Side-chain swaps in a nanobody against BetI

The target is the HTH-type transcriptional regulator BetI from Mycobacteriales.

Target sequence: MGRGWRRGCAGAVILGTMRSKQKILDATLGLIAEGGFEDVTIAAVARAAGVTRQTVYSIFSTREDMISEAMVGLVVDVIGGIRENADRAETPSEFVVEMIVAARNVVRSEPVLNSLLRSGNANPLFDPDVVDRAEPVARQFLDGYIERNPQFDSTRFEGIERVLIRVALSVILFDDAQIRDDDGLRSYLRRWLIPLLF

Starting nanobody, numbered sequentially rather than by an antibody scheme: EVQLLESGGGEVQPGGSLRLSCAASGFNLGISIMSWYRQAPGKQREWVSVIIDDSLTFYAESVKGRFTISRDNAKNTLYLQMSSLRAEDTAVYYCARLEGERGLGNPSSWGQGTLVTVKP

Predicted complex (target, then binder):
Amino acid sequence: MGRGWRRGCAGAVILGTMRSKQKILDATLGLIAEGGFEDVTIAAVARAAGVTRQTVYSIFSTREDMISEAMVGLVVDVIGGIRENADRAETPSEFVVEMIVAARNVVRSEPVLNSLLRSGNANPLFDPDVVDRAEPVARQFLDGYIERNPQFDSTRFEGIERVLIRVALSVILFDDAQIRDDDGLRSYLRRWLIPLLF
Amino acid sequence: EVQLLESGGGEVQPGGSLRLSCAASGFNLGISIMSWYRQAPGKQREWVSVIIDDSLTFYAESVKGRFTISRDNAKNTLYLQMSSLRAEDTAVYYCARLEGERGLGNPSSWGQGTLVTVKP
Repeated sequence: MGRGWRRGCAGAVILGTMRSKQKILDATLGLIAEGGFEDVTIAAVARAAGVTRQTVYSIFSTREDMISEAMVGLVVDVIGGIRENADRAETPSEFVVEMIVAARNVVRSEPVLNSLLRSGNANPLFDPDVVDRAEPVARQFLDGYIERNPQFDSTRFEGIERVLIRVALSVILFDDAQIRDDDGLRSYLRRWLIPLLF
Repeated sequence: EVQLLESGGGEVQPGGSLRLSCAASGFNLGISIMSWYRQAPGKQREWVSVIIDDSLTFYAESVKGRFTISRDNAKNTLYLQMSSLRAEDTAVYYCARLEGERGLGNPSSWGQGTLVTVKP
């Protein structure tokens, strides 16, 4: 899964009317990744995006609006990327495996998320409400797969969201040699998790 | 073929309400990330709201508390309930489908738009 710094000139031409806005949003996320929310100022974002403060103000009324839209964009990207990768699975058990693999890959590759995981006390995965907050997202992934694949028994997915979230959190937070690459993680999940659920 | 068709725009007094609809075809709206954008005369198109799931919705700060995004999956239709409308809400409103990791800045499909005019 890739992010915006790899977009070519052809993509920029097609999206030319939105180019400054995307630069500003990308710069905002970059500053959050480097120094947290406190370091995000209109001036710093303008410098990082290569635009004037006036340009930033022409698009976003306040710093809060800018940060909010950048973070919502990140959430949409994360969820969309996980769904796109996991939806290729041909069975419910394989969908569960690929969902967890994709979630870890997004966390590993996304600069904002990666920075937050290394920050200790600011790590959002240590938030005591993380399972409650992740549950509707996990439910949406599971429900979406069943809707696209109605031939499968939907009751196989009942009640599994919380265990999926706990396993995903564990493999994201605690690496080891057995699960370090994607194939190792797939083998691990197929051996130990899938028989418990299916 | 993916198609999005907005309706429900019109003229309204300040403080009034409107509900916009976006009928989708060619894909299942209920499992898609869907969004509303608007473009006021002389301004750039701006994000208004996004629905990822019925319990996971987000709004631009300028419309928070006044607009509600929702959908009816049986009708494959997205909605935007607008209340407490202001002159600044005058715009062409667009329904959009988001795919992949490009988020709010790069919708994969757009509707043709529906005009909302809030009289001064």

Every structure and outcome described here is a computed prediction, and none has been measured.

1. What does I31T/E101V, in CDR1 and CDR3 of the starting nanobody, do? The ranking is essentially unchanged, so the start remains the baseline. Binder I31 lies against target G144 and E147 and has a backbone hydrogen bond with R83, whereas threonine only grazes this area. At binder position 101, neither glutamate nor valine makes more than glancing contact.

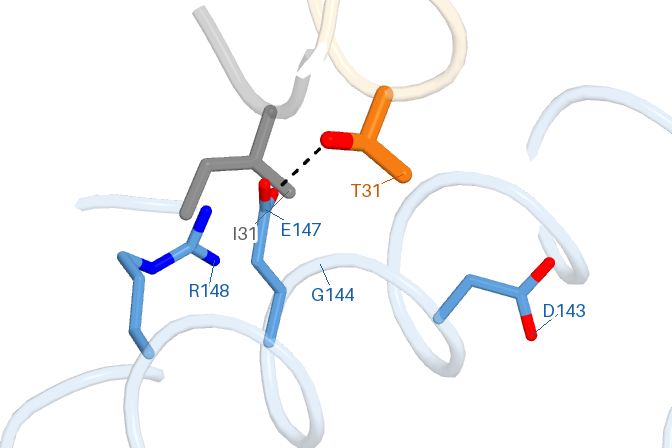
I31T beside target D143, G144, E147 and R148, with the old side chain in gray, the new one in orange and target residues in blue. These views use one predicted model apiece and draw its polar contacts as dashes; the text counts only contacts that most of the models share.

2. How does the CDR3 pair G100Q/R102P fare? It ranks lower than the baseline. Proline gives up the contact of binder R102 with target Q22, and glutamine merely brushes target R83. The nanobody moves, and its N28 and I31 lose their hydrogen bonds to target E147 and R83. Removing a glycine and adding a proline both restrict a backbone, so either swap could be distorting the loop.

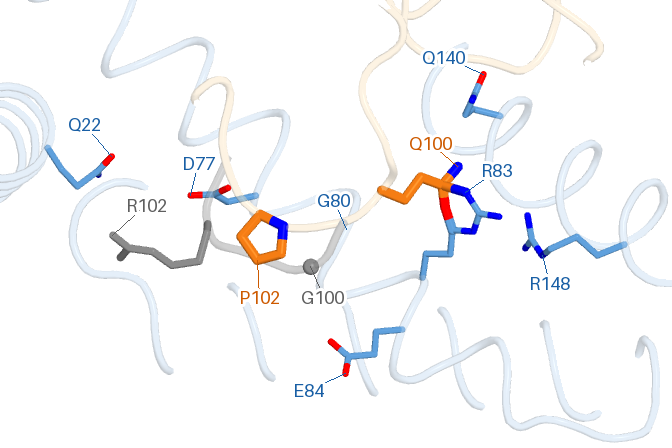
G100Q/R102P with target residues including Q22, D77, R83 and E84.

3. What follows from I52S in CDR2? Predicted affinity decreases. Binder I52 rests on target I79 and forms a backbone hydrogen bond with Q140, while serine meets V76 in a repositioned complex. Binder D53 gains a salt bridge to target R83, but the CDR1 hydrogen bonds to R83 and E147 disappear. The larger, hydrophobic isoleucine probably helps hold the nanobody in register.

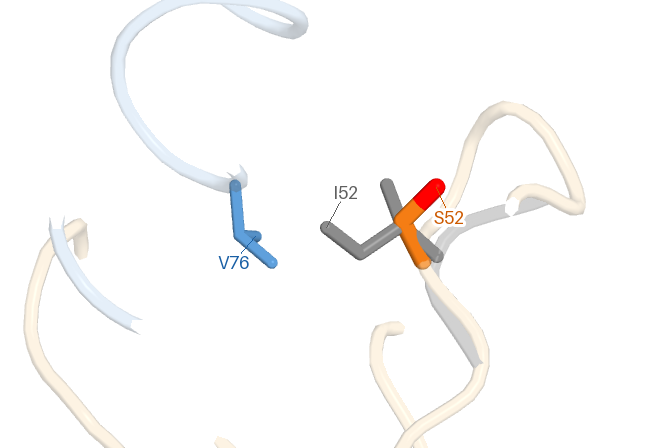
I52S near target V76, with the old binder laid onto the new pose.

4. Does the CDR3 swap R102W change the ranking? Yes, it is disfavored by the calculation. Arginine leans on target Q22, but tryptophan only skims D77. New contacts form with target D65, S68 and V72, while binder F58 leaves target V75 and binder I31 loses its bond to target R83. The bulky ring seems to find no useful surface of its own.

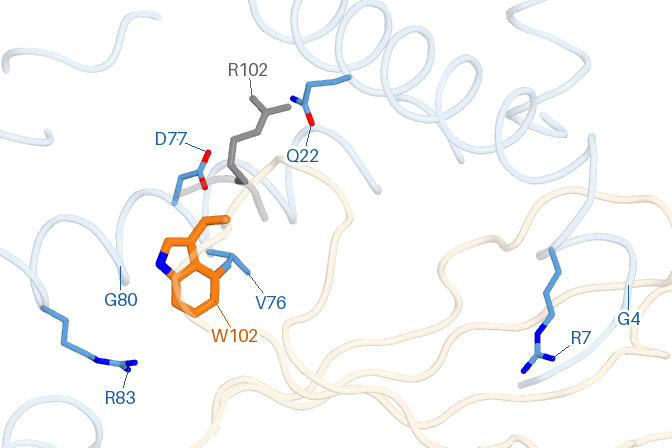
R102W with target residues including R7, Q22 and D77.

5. What happens when I31T is made alone? The swap is predicted to be harmless, with no gain, and is not kept. Threonine preserves the backbone hydrogen bond with target R83 and the contact with G144, giving up only E147. Isoleucine's extra hydrophobic surface apparently matters little here.

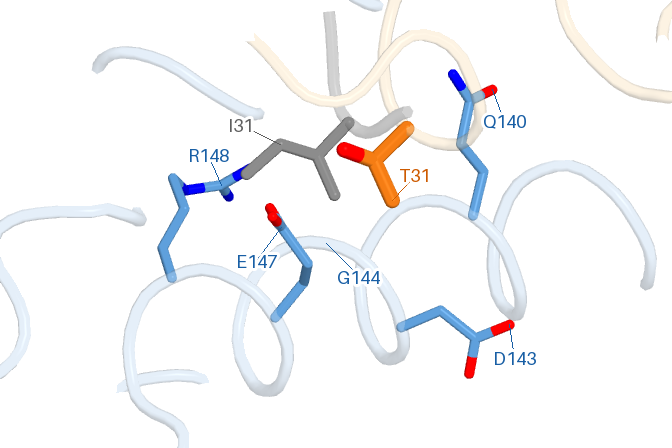
I31T among target Q140, D143, G144, E147 and R148.

6. Where does I31Y/G105L, which enlarges residues in CDR1 and CDR3, stand? It ranks higher and becomes the baseline. Tyrosine lies against target E147, though without isoleucine's links to R83 and G144 in this model. Leucine reaches target K21 and Q22, where glycine only came near M18. Both new side chains may cover the carbon-rich stems of polar target residues, but this step cannot divide the credit between them.

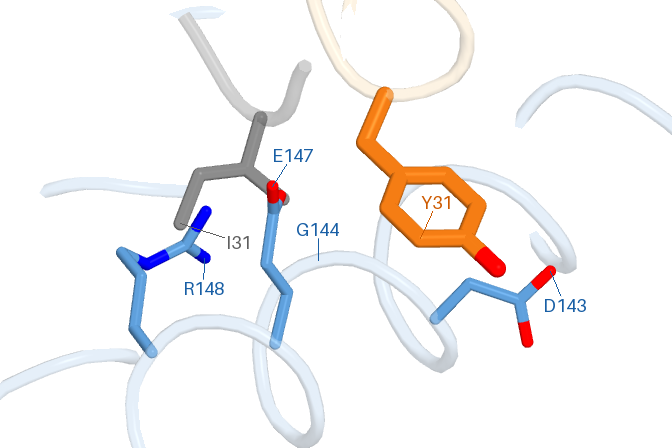
I31Y next to target D143, G144, E147 and R148.

7. What is the effect of D53Q/L104V, in CDR2 and CDR3? The modelled interface deteriorates sharply. Binder residue 53 moves from target P136 to I79 and Q140, and residue 104 abandons target V72 and G73 for Q22 and L25. The nanobody settles differently, losing the hydrogen bond between its I52 and target Q140. Valine may be too short for the leucine site, although the glutamine could share the blame.

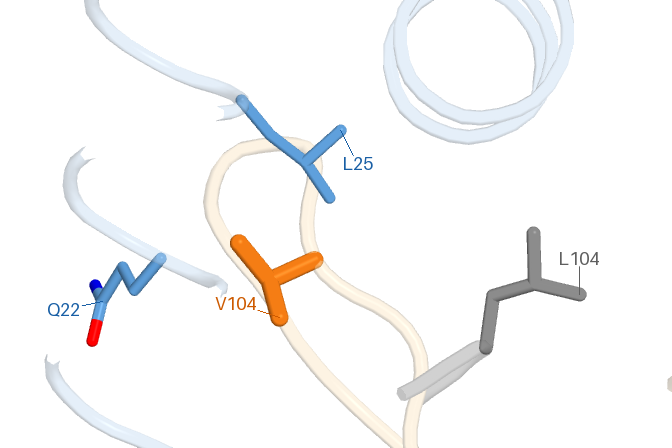
L104V near target Q22 and L25, with the old binder superimposed on the new pose.

8. How does the calculation treat G100Y in CDR3? It is strongly disfavored. Glycine sits at the fringe of target D77 and E84, and with tyrosine the nanobody cannot be placed reliably, so there are no new contacts to interpret. The loop may need glycine's small size or flexibility, which would also fit step 2.

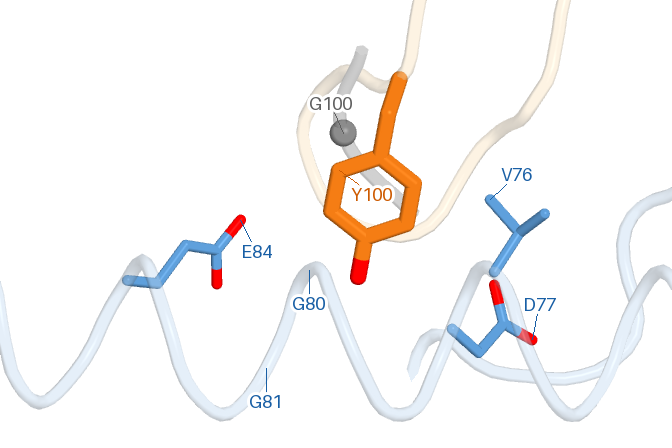
G100Y with target V76, D77, G80, G81 and E84.

9. What comes of L104Q, a polar swap in CDR3? Predicted affinity decreases steeply. Leucine sits snugly on target V72 and G73, whereas glutamine makes only faint contact with Q22, G73 and D77. Neighboring binder L105 slides from target K21 and Q22 to G73. Since this swap comes alone, it points to a need for a hydrophobic side chain at 104.

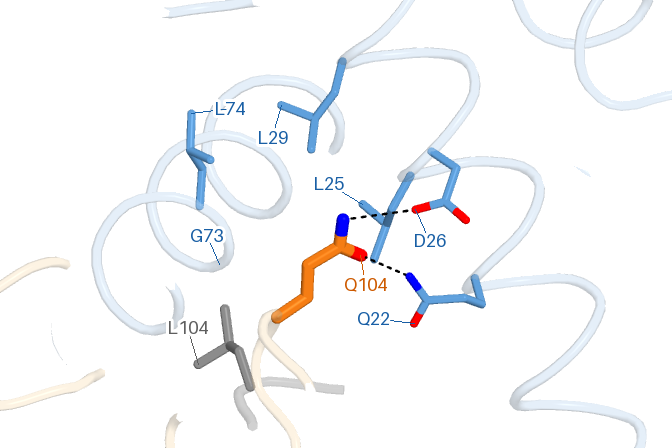
L104Q near target Q22, L25, D26 and G73, with the old binder overlaid on the new pose.

10. And what of L104F at the same position? The modelled interface improves, and the swap joins the baseline. Phenylalanine keeps target V72 and G73, extends to E69 and V76, and adds a backbone hydrogen bond with D77. Target G73 has no side chain, so it probably leaves a shallow hollow in the helix that a flat ring covers better than leucine does.

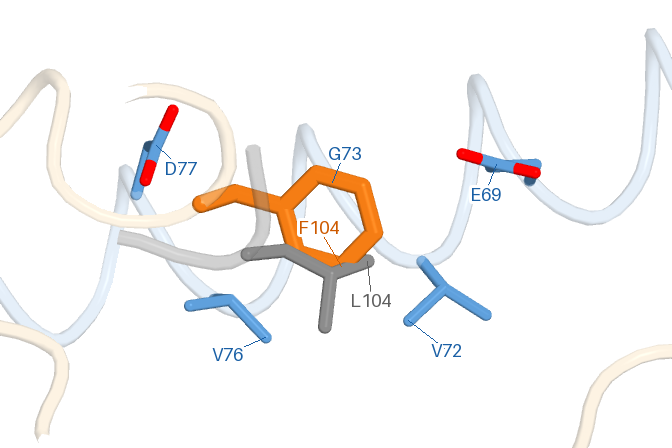
L104F with target E69, V72, G73, V76 and D77.

11. How does L98H/L105D in CDR3 compare with the baseline? The pair is predicted to be harmful. Histidine still touches target V76, as L98 does. Binder L105 by now spans target K21, Q22 and L25, but aspartate retains only K21, forming a salt bridge while approaching the negatively charged E69. Binder F104 also loses its bond to target D77. Repulsion may offset the salt bridge, or histidine may suit V76 poorly; the two effects are not separated.

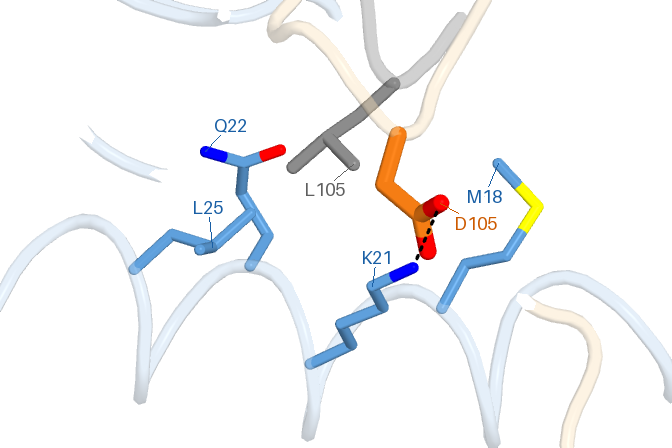
L105D beside target M18, K21, Q22 and L25.

12. What does D53T do in CDR2? Predicted affinity increases, and this design becomes the baseline. Aspartate contacts target P136, while threonine settles against V137 and Q140, and binder framework residue R71 gains a hydrogen bond to target Q140. A small, neutral side chain with a methyl group plausibly suits this partly hydrophobic patch better than a carboxylate.

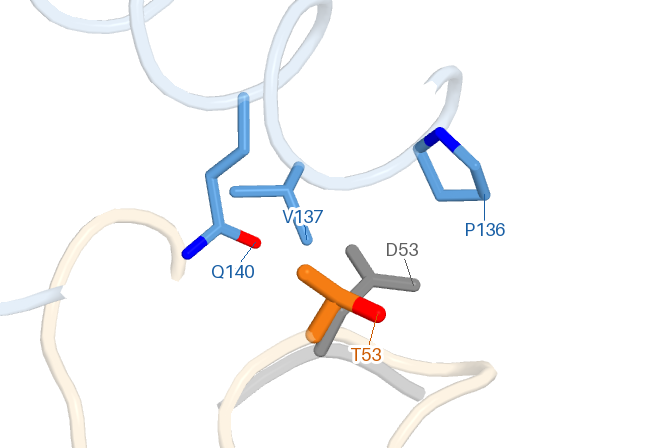
D53T alongside target P136, V137 and Q140.

13. Do the conservative swaps V50I/L105I, in CDR2 and CDR3, make a difference? They do, and the design ranks lower. Binder residue 50 stays on target V76, but binder L98 loses its contact there. Isoleucine at 105 keeps target Q22 and lets go of K21 and L25. A new salt bridge from binder R102 to target D26 does not compensate. Crowding around V76 and awkward branching at 105 are both possible causes.

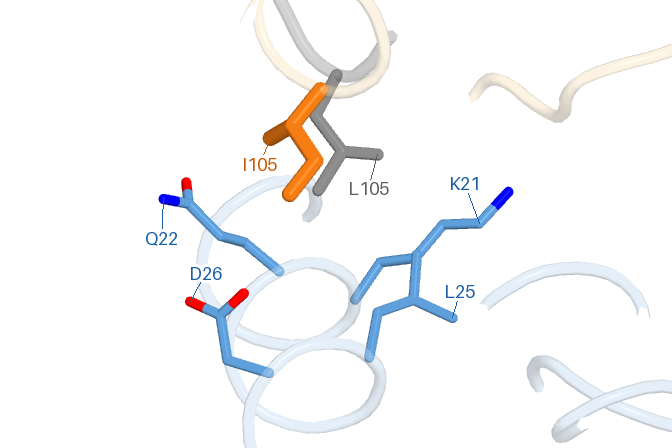
L105I with target K21, Q22, L25 and D26.

14. What results from E101N/F104N in CDR3? The design ranks far lower. Binder N101 gains a hydrogen bond to target E84. Binder N104 keeps the backbone bond with target D77 and bonds to D26, but leaves E69, V72, G73 and V76 for Q22 and L25. In light of step 9, lost hydrophobic coverage at 104 is the likely cause, though that swap is not isolated here.

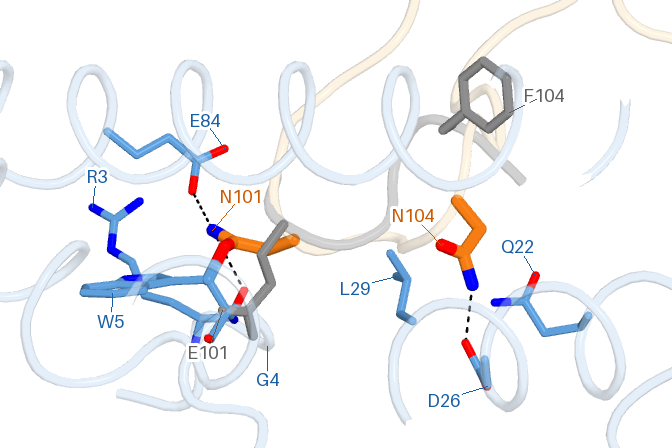
E101N/F104N with target residues including Q22, D26 and E84, the old binder being laid onto the new pose.

15. What happens when L105G returns this CDR3 position to glycine? Predicted affinity holds about level, and the baseline keeps its leucine. Contacts with target K21, Q22 and L25 dwindle to a light touch on Q22, while binder Q44 gains a hydrogen bond to target T17. Leucine's contacts therefore seem dispensable. This hints that Y31 matters more in step 6, although the surrounding design has since changed.

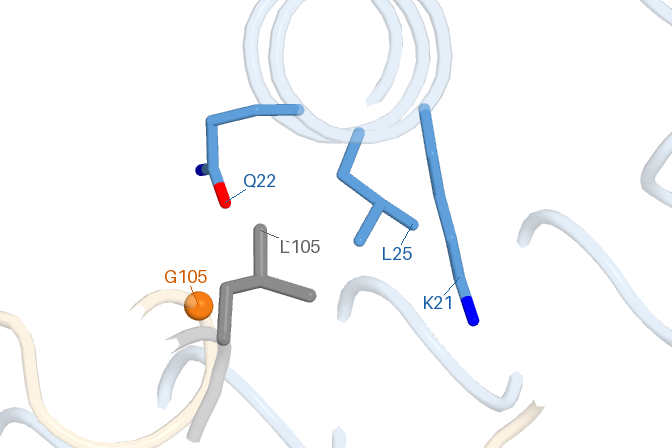
L105G near target K21, Q22 and L25.

The best design overall is the baseline from step 12. It carries I31Y/D53T/L104F/G105L and ranks far higher than the start, with a confidently modelled interface.

Final nanobody: EVQLLESGGGEVQPGGSLRLSCAASGFNLGYSIMSWYRQAPGKQREWVSVIITDSLTFYAESVKGRFTISRDNAKNTLYLQMSSLRAEDTAVYYCARLEGERGFLNPSSWGQGTLVTVKP

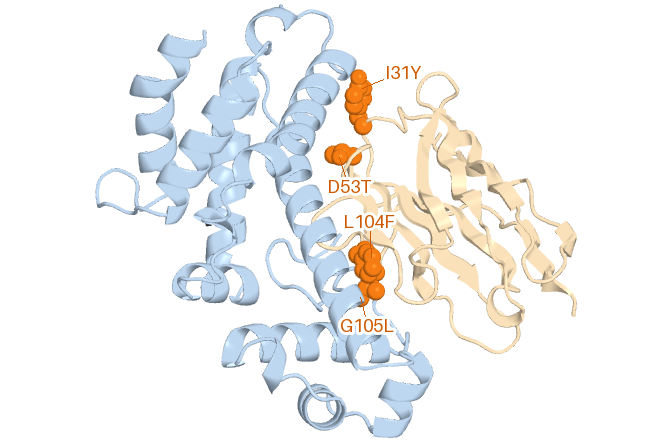
The whole final complex, with the target in pale blue, the binder in pale orange and the side chains that differ from the start as orange spheres.

The predictions favor a binder that covers the target's helical patch of V72, G73, V76 and I79 with hydrophobic side chains. Binder I33, W47, V50, I52, F58, L98 and F104 do this in the final model. The clearest preferences are at 104, where phenylalanine ranks above leucine and glutamine far below it, and at 52, where isoleucine ranks above serine.

Around this core, the calculation favors a small, neutral threonine at binder 53 against target V137 and Q140, with glycine kept at binder 100 and arginine at 102. Backbone hydrogen bonds link binder Y31 to target R83, binder I52 to target Q140, and binder G103 and F104 to target D77. Binder Y31, which covers target D143, G144 and E147, is worth retaining, though it is never tested alone. Position 105 accepts either leucine or glycine.

The predictions argue against polar residues at binder 104, serine at 52 and bulky rings at 100 or 102. Valine at 104, proline at 102, and aspartate or isoleucine at 105 are suspect too, but appear only in pairs. In these models, a new salt bridge or hydrogen bond does not make up for disturbing the hydrophobic core.